# Designing a minibinder against a putative Klebsiella regulator of fimbrial expression

The target is a putative transcriptional regulator of fimbrial expression from Klebsiella, or possibly one domain of it.

Target sequence: MILLIILFTPLLSSSNTWLQKQCIRKYIMIIIISANKFFINGIRSLVNMTMSAQRRYSQTLFLDNISDVNDKSLTIARTIIVDYSHPDIQQLAALLYRKKKIIHGDIVFVVKSEILADPVENIIINSISTIVLDYIDVTQRLQKYLQNASGSPLY

Starting minibinder: SEEGRQETIERYQANIARLNAYLAFYQRLLDEAENAGDKDEDLIANLKADMGKLRRLRRRFRRRLRAAQA

Predicted complex (target, then binder):
Amino acid sequence: MILLIILFTPLLSSSNTWLQKQCIRKYIMIIIISANKFFINGIRSLVNMTMSAQRRYSQTLFLDNISDVNDKSLTIARTIIVDYSHPDIQQLAALLYRKKKIIHGDIVFVVKSEILADPVENIIINSISTIVLDYIDVTQRLQKYLQNASGSPLY
Amino acid sequence: SEEGRQETIERYQANIARLNAYLAFYQRLLDEAENAGDKDEDLIANLKADMGKLRRLRRRFRRRLRAAQA
């Protein structure tokens, strides 16, 4: 565990290029955007347990402010998980819409099922997201997604 | 019933107001994208298409609202 963290430091880059390449291929960048501490803590636990069980590593960014979302993170992220209950969800959705060209990973919206039944919100959510999950089953479906992200996409 | 009818009218009015807000927001995004120095043609096309979906839904709700008010 500790050796893999060290391999991503500049001090080891030249002497450990092969190991660094192997760690990068098993390393997943995940962005979680939420202002809800219970959501954040639940997702953090899920990611840590799933990655540890697969002997994989993740860099996870937990962002509650849309001003903290930057292009570098969006470009390298394999997965962007958005809590649709975020108080600035409209501005966040617009940001992601504008940046779709540089987003190469999945945009996962986590929403209540009654929101998905609303025809107005359904159009908005599907125009931006690549995956839509309900809070009720997010743990099981996200875990399955993460387990498959290194070998093949869930699609 | 008249109470049910009034609830239906208020629901359509609220939905049209939300659609107008979303359309205004997407129009600002479209204006930004069309005025950009390096235009993202896929973004522009997607915004137009998605705004079209919202406008068609708004037209449907406007028809239903008028029918409920008659």

All structures here are predicted, and each verdict on binding is computed from those models rather than measured.

## Arg18 to Lys, Phe25 to Leu

Changing Arg18 to Lys and Phe25 to Leu, both in the binder's first helix, is predicted to strengthen binding. Lys18 keeps the salt bridges to target Asp118 and Glu121, still leans on Val120, and adds packing against Glu121. Leu25 covers target Gln90 and Ala94 as the ring did, while binder Phe61 picks up target Pro119. Either substitution could be responsible, and both enter the incumbent, the best design so far.

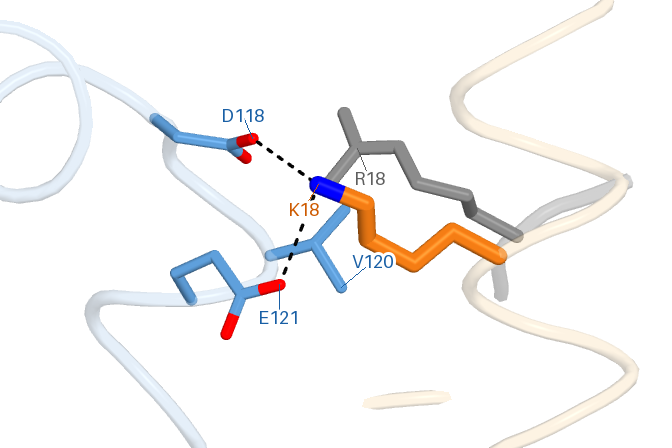
Arg18 to Lys beside target Asp118, Val120 and Glu121, with the old side chain gray, the new one orange and target residues blue. Throughout, dashed lines are the polar contacts of just the one model drawn; the text counts only contacts that most of the models share.

## Leu25 to Phe, Ala49 to Arg

Restoring Leu25 to Phe while changing Ala49 to Arg has a negative predicted effect. The ring only grazes target Gln90 and loses Ala94, whereas position 49, in the second helix, has no consistent target contact with either side chain. Leucine may fit better at 25, though an indirect cost from Arg49 remains possible.

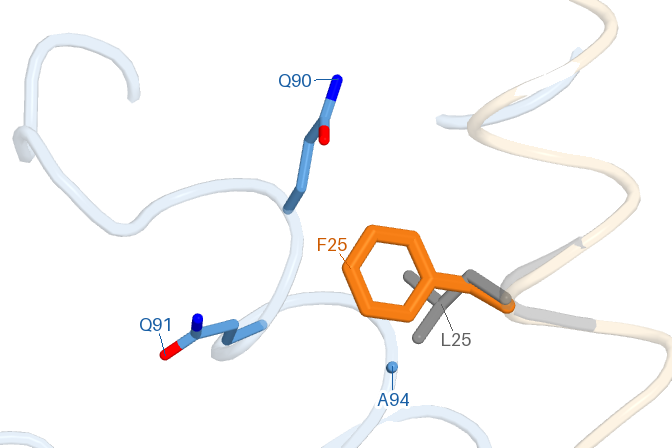
Leu25 to Phe near target Gln90, Gln91 and Ala94.

## Tyr22 to Arg, Asn46 to Tyr

Tyr22 to Arg with Asn46 to Tyr gives a large predicted loss. In the first helix, Tyr22 lies against target Gln90, Val120, Glu121 and Ile124 and hydrogen bonds to Glu121. Arginine manages only Ile124 and a hydrogen bond to Gln90, and binder Leu25, Tyr26 and Leu29 also shed contacts. Tyr46 preserves the backbone hydrogen bond to target Tyr97 and adds Lys100, so position 22 is the likelier culprit.

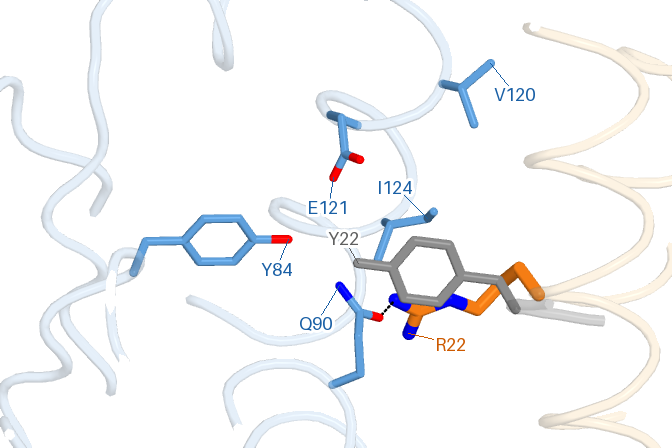
Tyr22 to Arg among target Tyr84, Gln90, Val120, Glu121 and Ile124.

## Leu19 to Phe, Glu32 to Arg

Two first-helix substitutions, Leu19 to Phe and Glu32 to Arg, are predicted to impair binding severely. Glu32's salt bridge with target Arg98 gives way to two neighboring positive charges, which probably repel. Phe19 still meets target Val120, but its bulk may contribute too: binder Leu57 loses Val120, and Tyr22 stops packing against target Glu121.

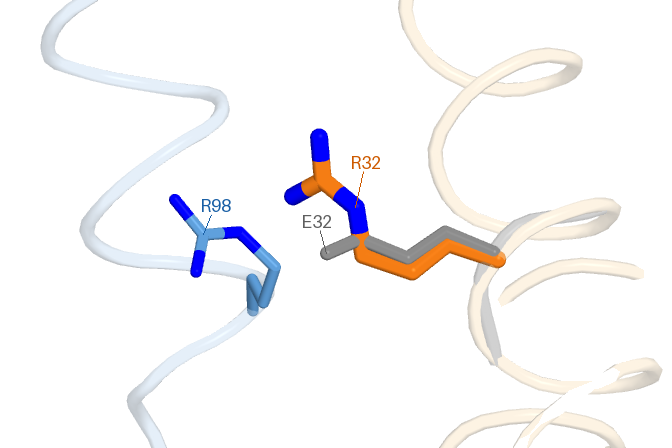
Glu32 to Arg next to target Arg98.

## Tyr22 to Lys, Leu25 to Phe, Ala49 to Arg

Predicted binding is reduced with Tyr22 to Lys, Leu25 to Phe and Ala49 to Arg. Lacking a broad ring, Lys22 merely brushes target Gln90, Val120 and Glu121. Phe25 retains target Gln90 and Ala94 this time, Arg49 stays uninvolved, and binder Glu32 loses its salt bridge. The last two substitutions already give a predicted loss without Lys22, so its share is unclear.

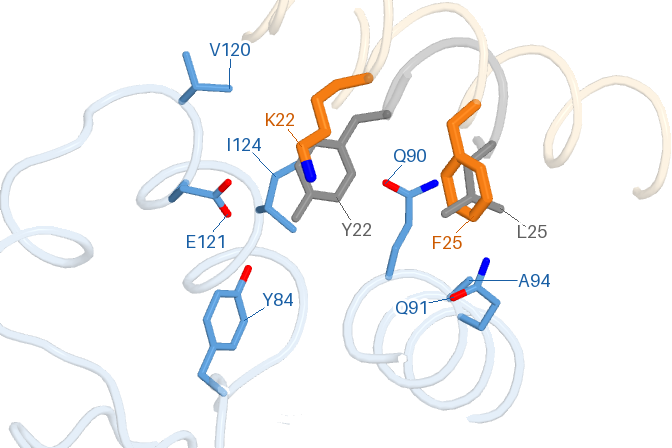
Tyr22 to Lys and Leu25 to Phe, with target Gln90, Ala94, Val120, Glu121 and Ile124.

## Tyr22 to Asp, Asp50 to Thr, Phe61 to Met

The predicted effect of Tyr22 to Asp, Asp50 to Thr and Phe61 to Met is strongly negative. Asp22 retains none of the ring's packing and offers just a hydrogen bond to target Gln90. A short acid seems ill suited to a site bordered by hydrophobic residues and target Glu121. In the second helix, Thr50 still hydrogen bonds to target Tyr97, but Met61 hardly reaches target Pro119.

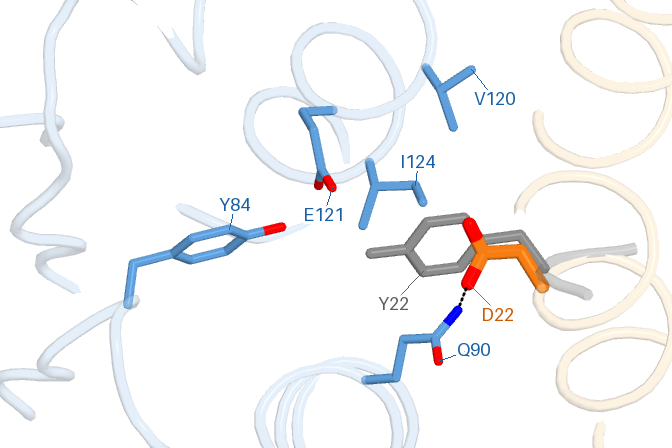
Tyr22 to Asp amid target Tyr84, Gln90, Val120, Glu121 and Ile124.

## Asp50 to Ser, Leu57 to Phe

Pairing Asp50 to Ser with Leu57 to Phe in the second helix is predicted to weaken binding greatly. Ser50 maintains the hydrogen bond to target Tyr97. Phe57 holds target Pro119 and Ile123 but loses Val120, and binder Tyr22 parts from both Val120 and Glu121. The larger ring may disturb the fit of both helices around Val120, although the serine cannot be cleared.

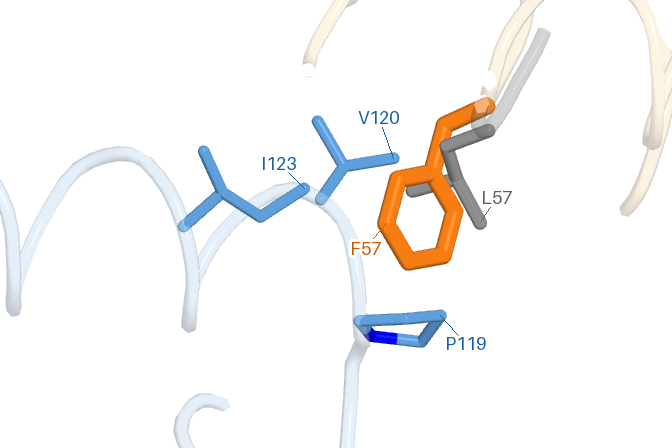
Leu57 to Phe by target Pro119, Val120 and Ile123.

## Leu29 to Gln, Glu32 to Phe, Lys53 to Leu

A large predicted loss follows Leu29 to Gln, Glu32 to Phe and Lys53 to Leu. Gln29 keeps target Ala94 and adds a hydrogen bond to Arg98, while Phe32 rests against Arg98 without the salt bridge. The shorter Leu53 lets go of target Ile123, as does binder Leu57, and binder Leu47 loses its backbone hydrogen bond to target Tyr97. A new salt bridge from binder Asp40 to target Lys101 apparently cannot compensate.

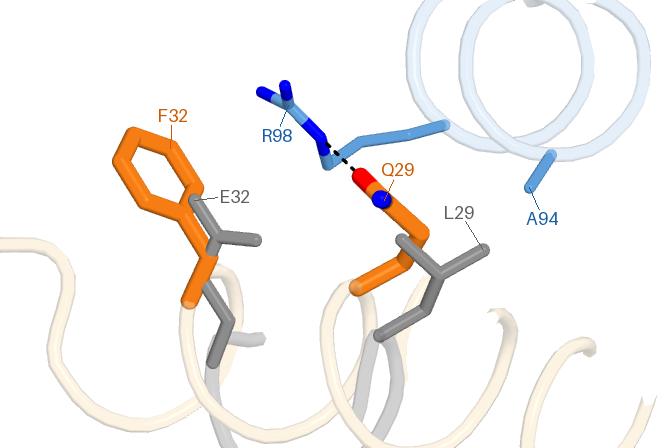
Leu29 to Gln and Glu32 to Phe facing target Ala94 and Arg98.

## Leu25 to Ile, Glu32 to Asp, Leu43 to Arg

With Leu25 to Ile, Glu32 to Asp and Leu43 to Arg, predicted binding is sharply reduced. Ile25 keeps target Ala94 but not Gln90, and Asp32 seems too short to reach target Arg98. In the second helix, Arg43 hydrogen bonds to Arg98's backbone but gives up leucine's hydrophobic contact with target Tyr97. Binder Tyr22 again loses Val120 and Glu121, so the damage is widespread and hard to assign.

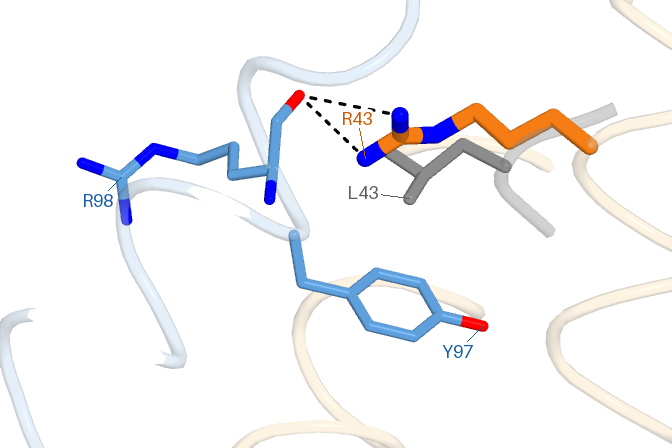
Leu43 to Arg alongside target Tyr97 and Arg98.

## Tyr22 to Phe, Leu47 to Ile

Tyr22 to Phe plus Leu47 to Ile is predicted to impair binding markedly. Phe22 preserves all the ring's packing but has no hydroxyl to bond with target Glu121. Ile47, in the second helix, still touches target Tyr97 but loses the backbone hydrogen bond, perhaps because its branching shifts the helix. Either missing bond could matter.

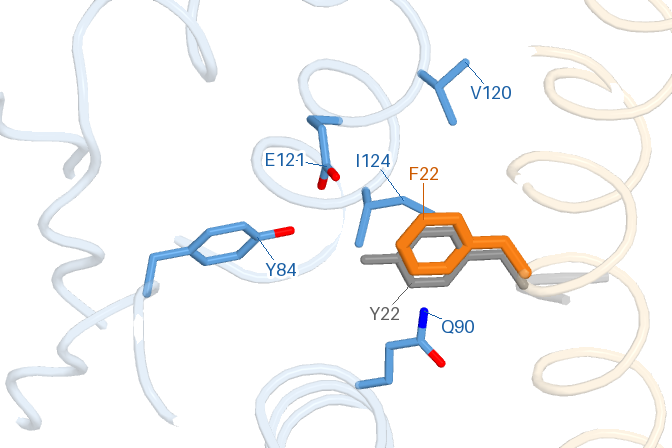
Tyr22 to Phe surrounded by target Tyr84, Gln90, Val120, Glu121 and Ile124.

## Thr8 to Ala, Leu19 to Ala, Tyr26 to Leu

Thr8 to Ala, Leu19 to Ala and Tyr26 to Leu, all in the first helix, yield a predicted gain. Position 8 stays off the interface, and Ala19 still reaches target Val120. Leu26 keeps target Tyr97 but releases Ile124. Binder Asp50 gains target Ile123 and a hydrogen bond to Ser127, while binder Leu54 loses Ile124 and Leu57 loses Ile123.

Smaller side chains may let the helices settle differently, though no one substitution can be credited. All three join the incumbent, in which Tyr22 also hydrogen bonds to target Tyr84 and Glu32 only skims target Arg98.

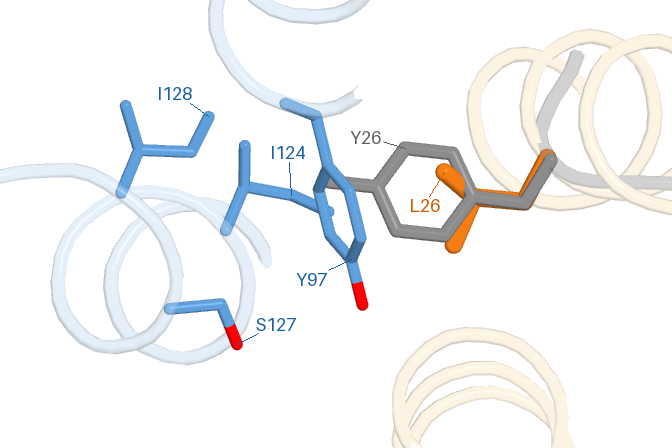
Tyr26 to Leu near target Tyr97, Ile124, Ser127 and Ile128.

## Leu54 to Met, Phe61 to Leu

Against this new incumbent, Leu54 to Met with Phe61 to Leu is predicted to weaken binding. In the second helix, Met54 adds target Val120 to its Ile123 contact, while Leu61 leaves target Pro119. Binder Tyr22 gains a hydrogen bond to target Ser127 but loses Tyr84, Gln90 and Val120. That rearrangement, or the missing ring against proline, may outweigh the new contacts.

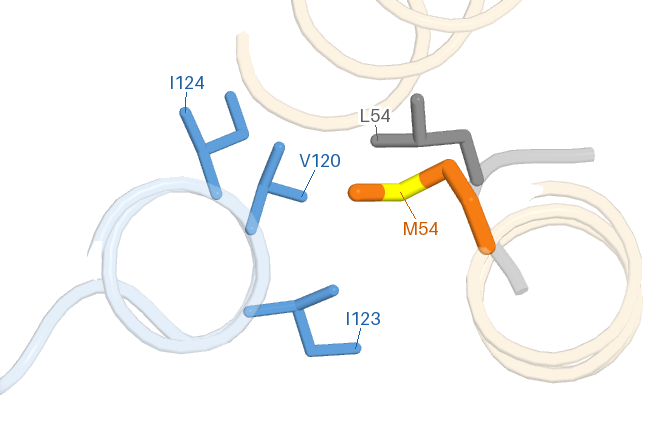
Leu54 to Met opposite target Val120, Ile123 and Ile124.

## Leu26 to Arg, Glu32 to Trp

The predicted effect is negative for Leu26 to Arg with Glu32 to Trp. Arg26 still lies against target Tyr97, and Trp32 meets target Arg98 more fully than the glutamate does. However, binder Leu29, Asn46 and Asp50 lose target Ala94, Tyr97 and Ile123, respectively, even as Leu54 and Leu57 recover contacts. The added bulk, or the charge at 26, may unsettle the fit.

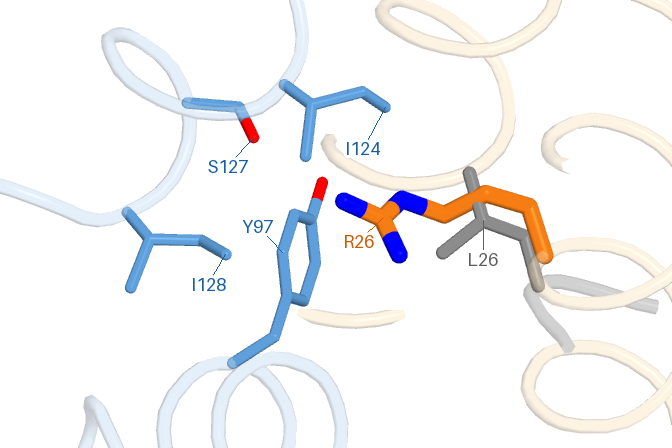
Leu26 to Arg with target Tyr97, Ile124, Ser127 and Ile128.

## Tyr22 to Ile, Leu43 to Ala

Combining Tyr22 to Ile and Leu43 to Ala reduces predicted binding. Ile22 keeps hydrophobic contact with target Val120 and Ile124 but cannot hydrogen bond to Tyr84 or Glu121. Ala43 falls short of target Tyr97 and Arg98, and binder Asn46 stops packing against Tyr97. Both substitutions remove contact surface, so both may contribute.

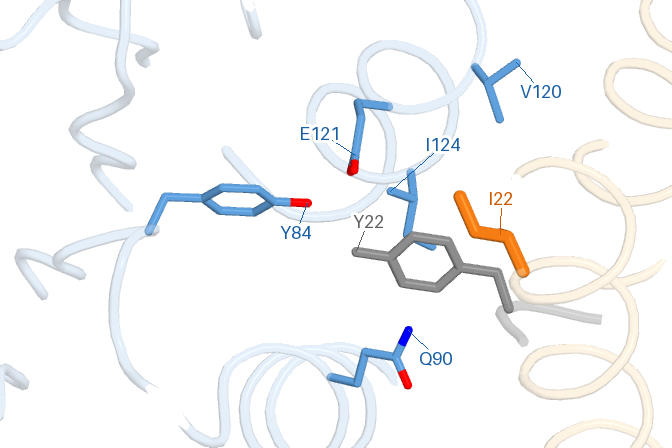
Tyr22 to Ile among target Tyr84, Gln90, Val120, Glu121 and Ile124.

## Leu47 to Gln, Leu57 to Met

Leu47 to Gln and Leu57 to Met together bring a steep predicted loss. Gln47 remains beside target Tyr97 without the backbone hydrogen bond, and binder Leu43 and Asn46 no longer pack against that ring. Met57 keeps target Pro119 but trades Val120 for Ile123. A looser hold on Tyr97 is a plausible cause, though Phe57 also lost Val120 in a variant with a large predicted loss.

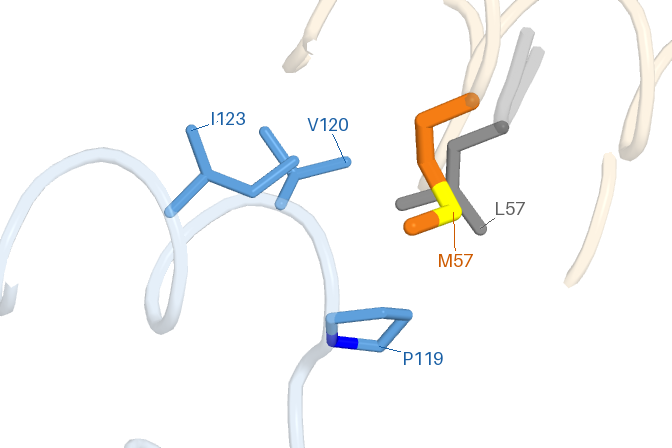
Leu57 to Met beside target Pro119, Val120 and Ile123.

## Leu26 to Ala, Asp50 to Asn, Lys53 to Arg

The variant with Leu26 to Ala, Asp50 to Asn and Lys53 to Arg is predicted to impair binding. Ala26 no longer reaches target Tyr97, suggesting a limit to shrinking this position. Asn50 keeps its hydrogen bond to Tyr97 but loses the one to target Ser127, along with its packing. Arg53 preserves lysine's contact with target Ile123, making it the least obvious suspect.

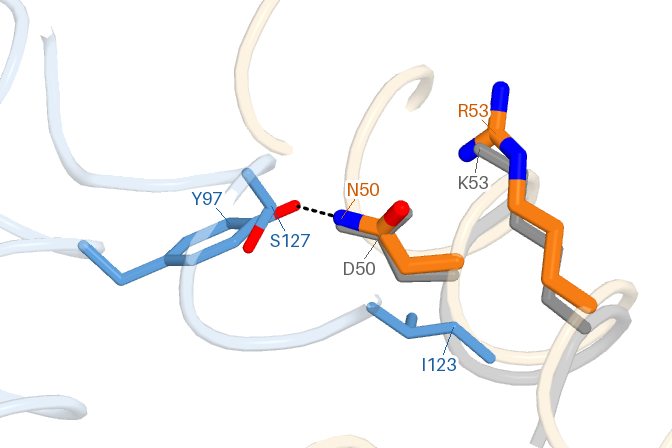
Asp50 to Asn and Lys53 to Arg near target Tyr97, Ile123 and Ser127.

## Asn15 to His, Leu47 to Phe, Leu54 to Ile

Predicted binding is essentially unchanged by Asn15 to His, Leu47 to Phe and Leu54 to Ile, so the incumbent stays. His15, in the first helix, only skirts target Asp118, Pro119 and Val120. Ile54 adds Val120 to its Ile123 contact, while binder Ala19 loses Val120. Phe47 sits against target Tyr97 without the backbone hydrogen bond, suggesting that this bond is dispensable in some settings.

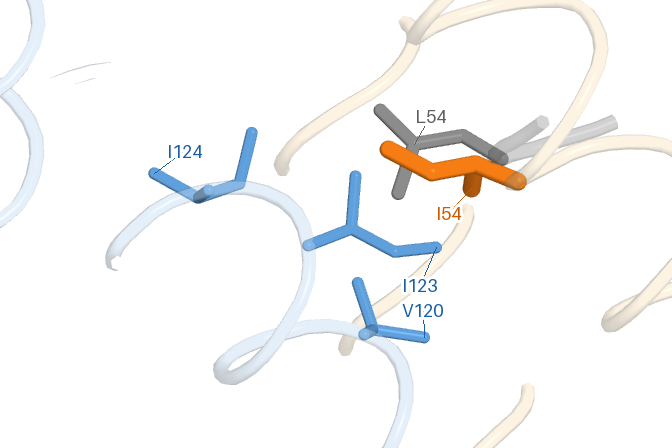
Leu54 to Ile facing target Val120, Ile123 and Ile124.

## Lys18 to Met, Ala21 to Thr, Tyr22 to Phe

Substituting Lys18 to Met, Ala21 to Thr and Tyr22 to Phe is predicted to weaken binding substantially. Met18 still touches target Val120 and Glu121, but being neutral it forfeits both salt bridges. Phe22 keeps target Val120 and Ile124 while losing the hydrogen bonds to Tyr84 and Glu121. Position 21 remains marginal, near target Gln90. Stripping the polar partners from target Asp118 and Glu121 probably explains much of the loss.

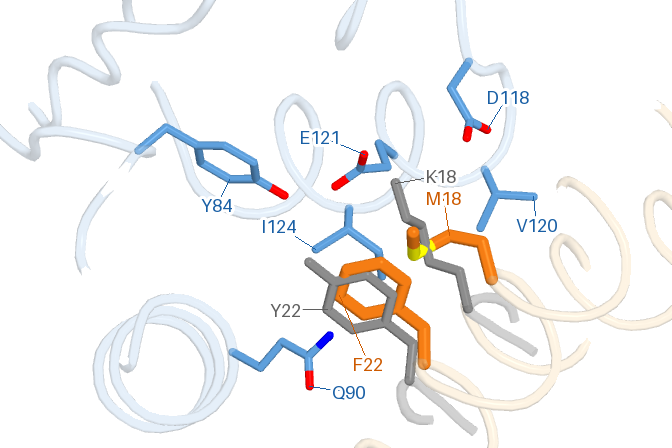
Tyr22 to Phe and Lys18 to Met, with target Tyr84, Asp118, Val120 and Glu121.

## What the predictions favor for this target

The best design overall carries Thr8 to Ala, Arg18 to Lys, Leu19 to Ala, Phe25 to Leu and Tyr26 to Leu. Its interface is modelled with confidence, and it is predicted to bind better than the start.

Final minibinder: SEEGRQEAIERYQANIAKANAYLALLQRLLDEAENAGDKDEDLIANLKADMGKLRRLRRRFRRRLRAAQA

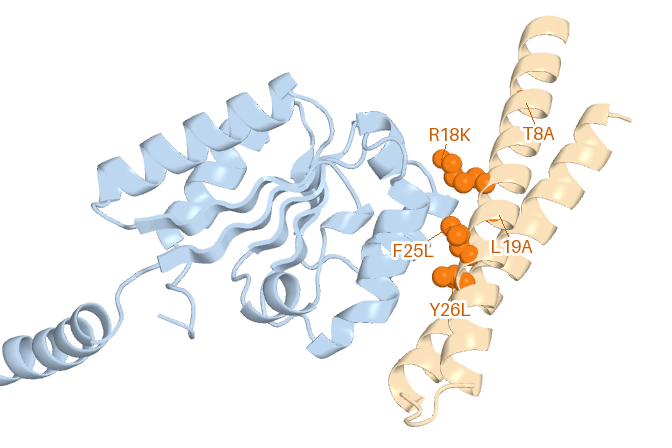
The final complex, with the target pale blue, the binder pale orange and side chains that differ from the start as orange spheres.

Since substitutions always come in groups, the preferences at single positions are inferences. At target Asp118 and Glu121, the predictions favor a positive side chain at binder position 18. Beside it they favor Tyr22, whose ring covers target Val120 and Ile124 while its hydroxyl bonds to Tyr84 and Glu121. Every variant replacing that tyrosine gives a predicted loss.

Around target Tyr97, they favor hydrophobic side chains at binder positions 26, 43 and 47, with leucine serving at each, plus Asn46 alongside and Asp50 bonding to Tyr97 and Ser127. Binder Leu25 and Leu29 cover target Gln90, Ala94 and Arg98. The hydrophobic stretch of target Pro119, Val120 and Ile123 is met by the binder's small Ala19, long Lys53, aliphatic Leu54 and Leu57, and aromatic Phe61.

The predictions argue against a positive charge at binder position 32 facing target Arg98, larger side chains at 19 or 57, and trimming 26 or 43 to alanine. They also discourage accepting new peripheral contacts at the expense of those around binder Tyr22 and target Tyr97.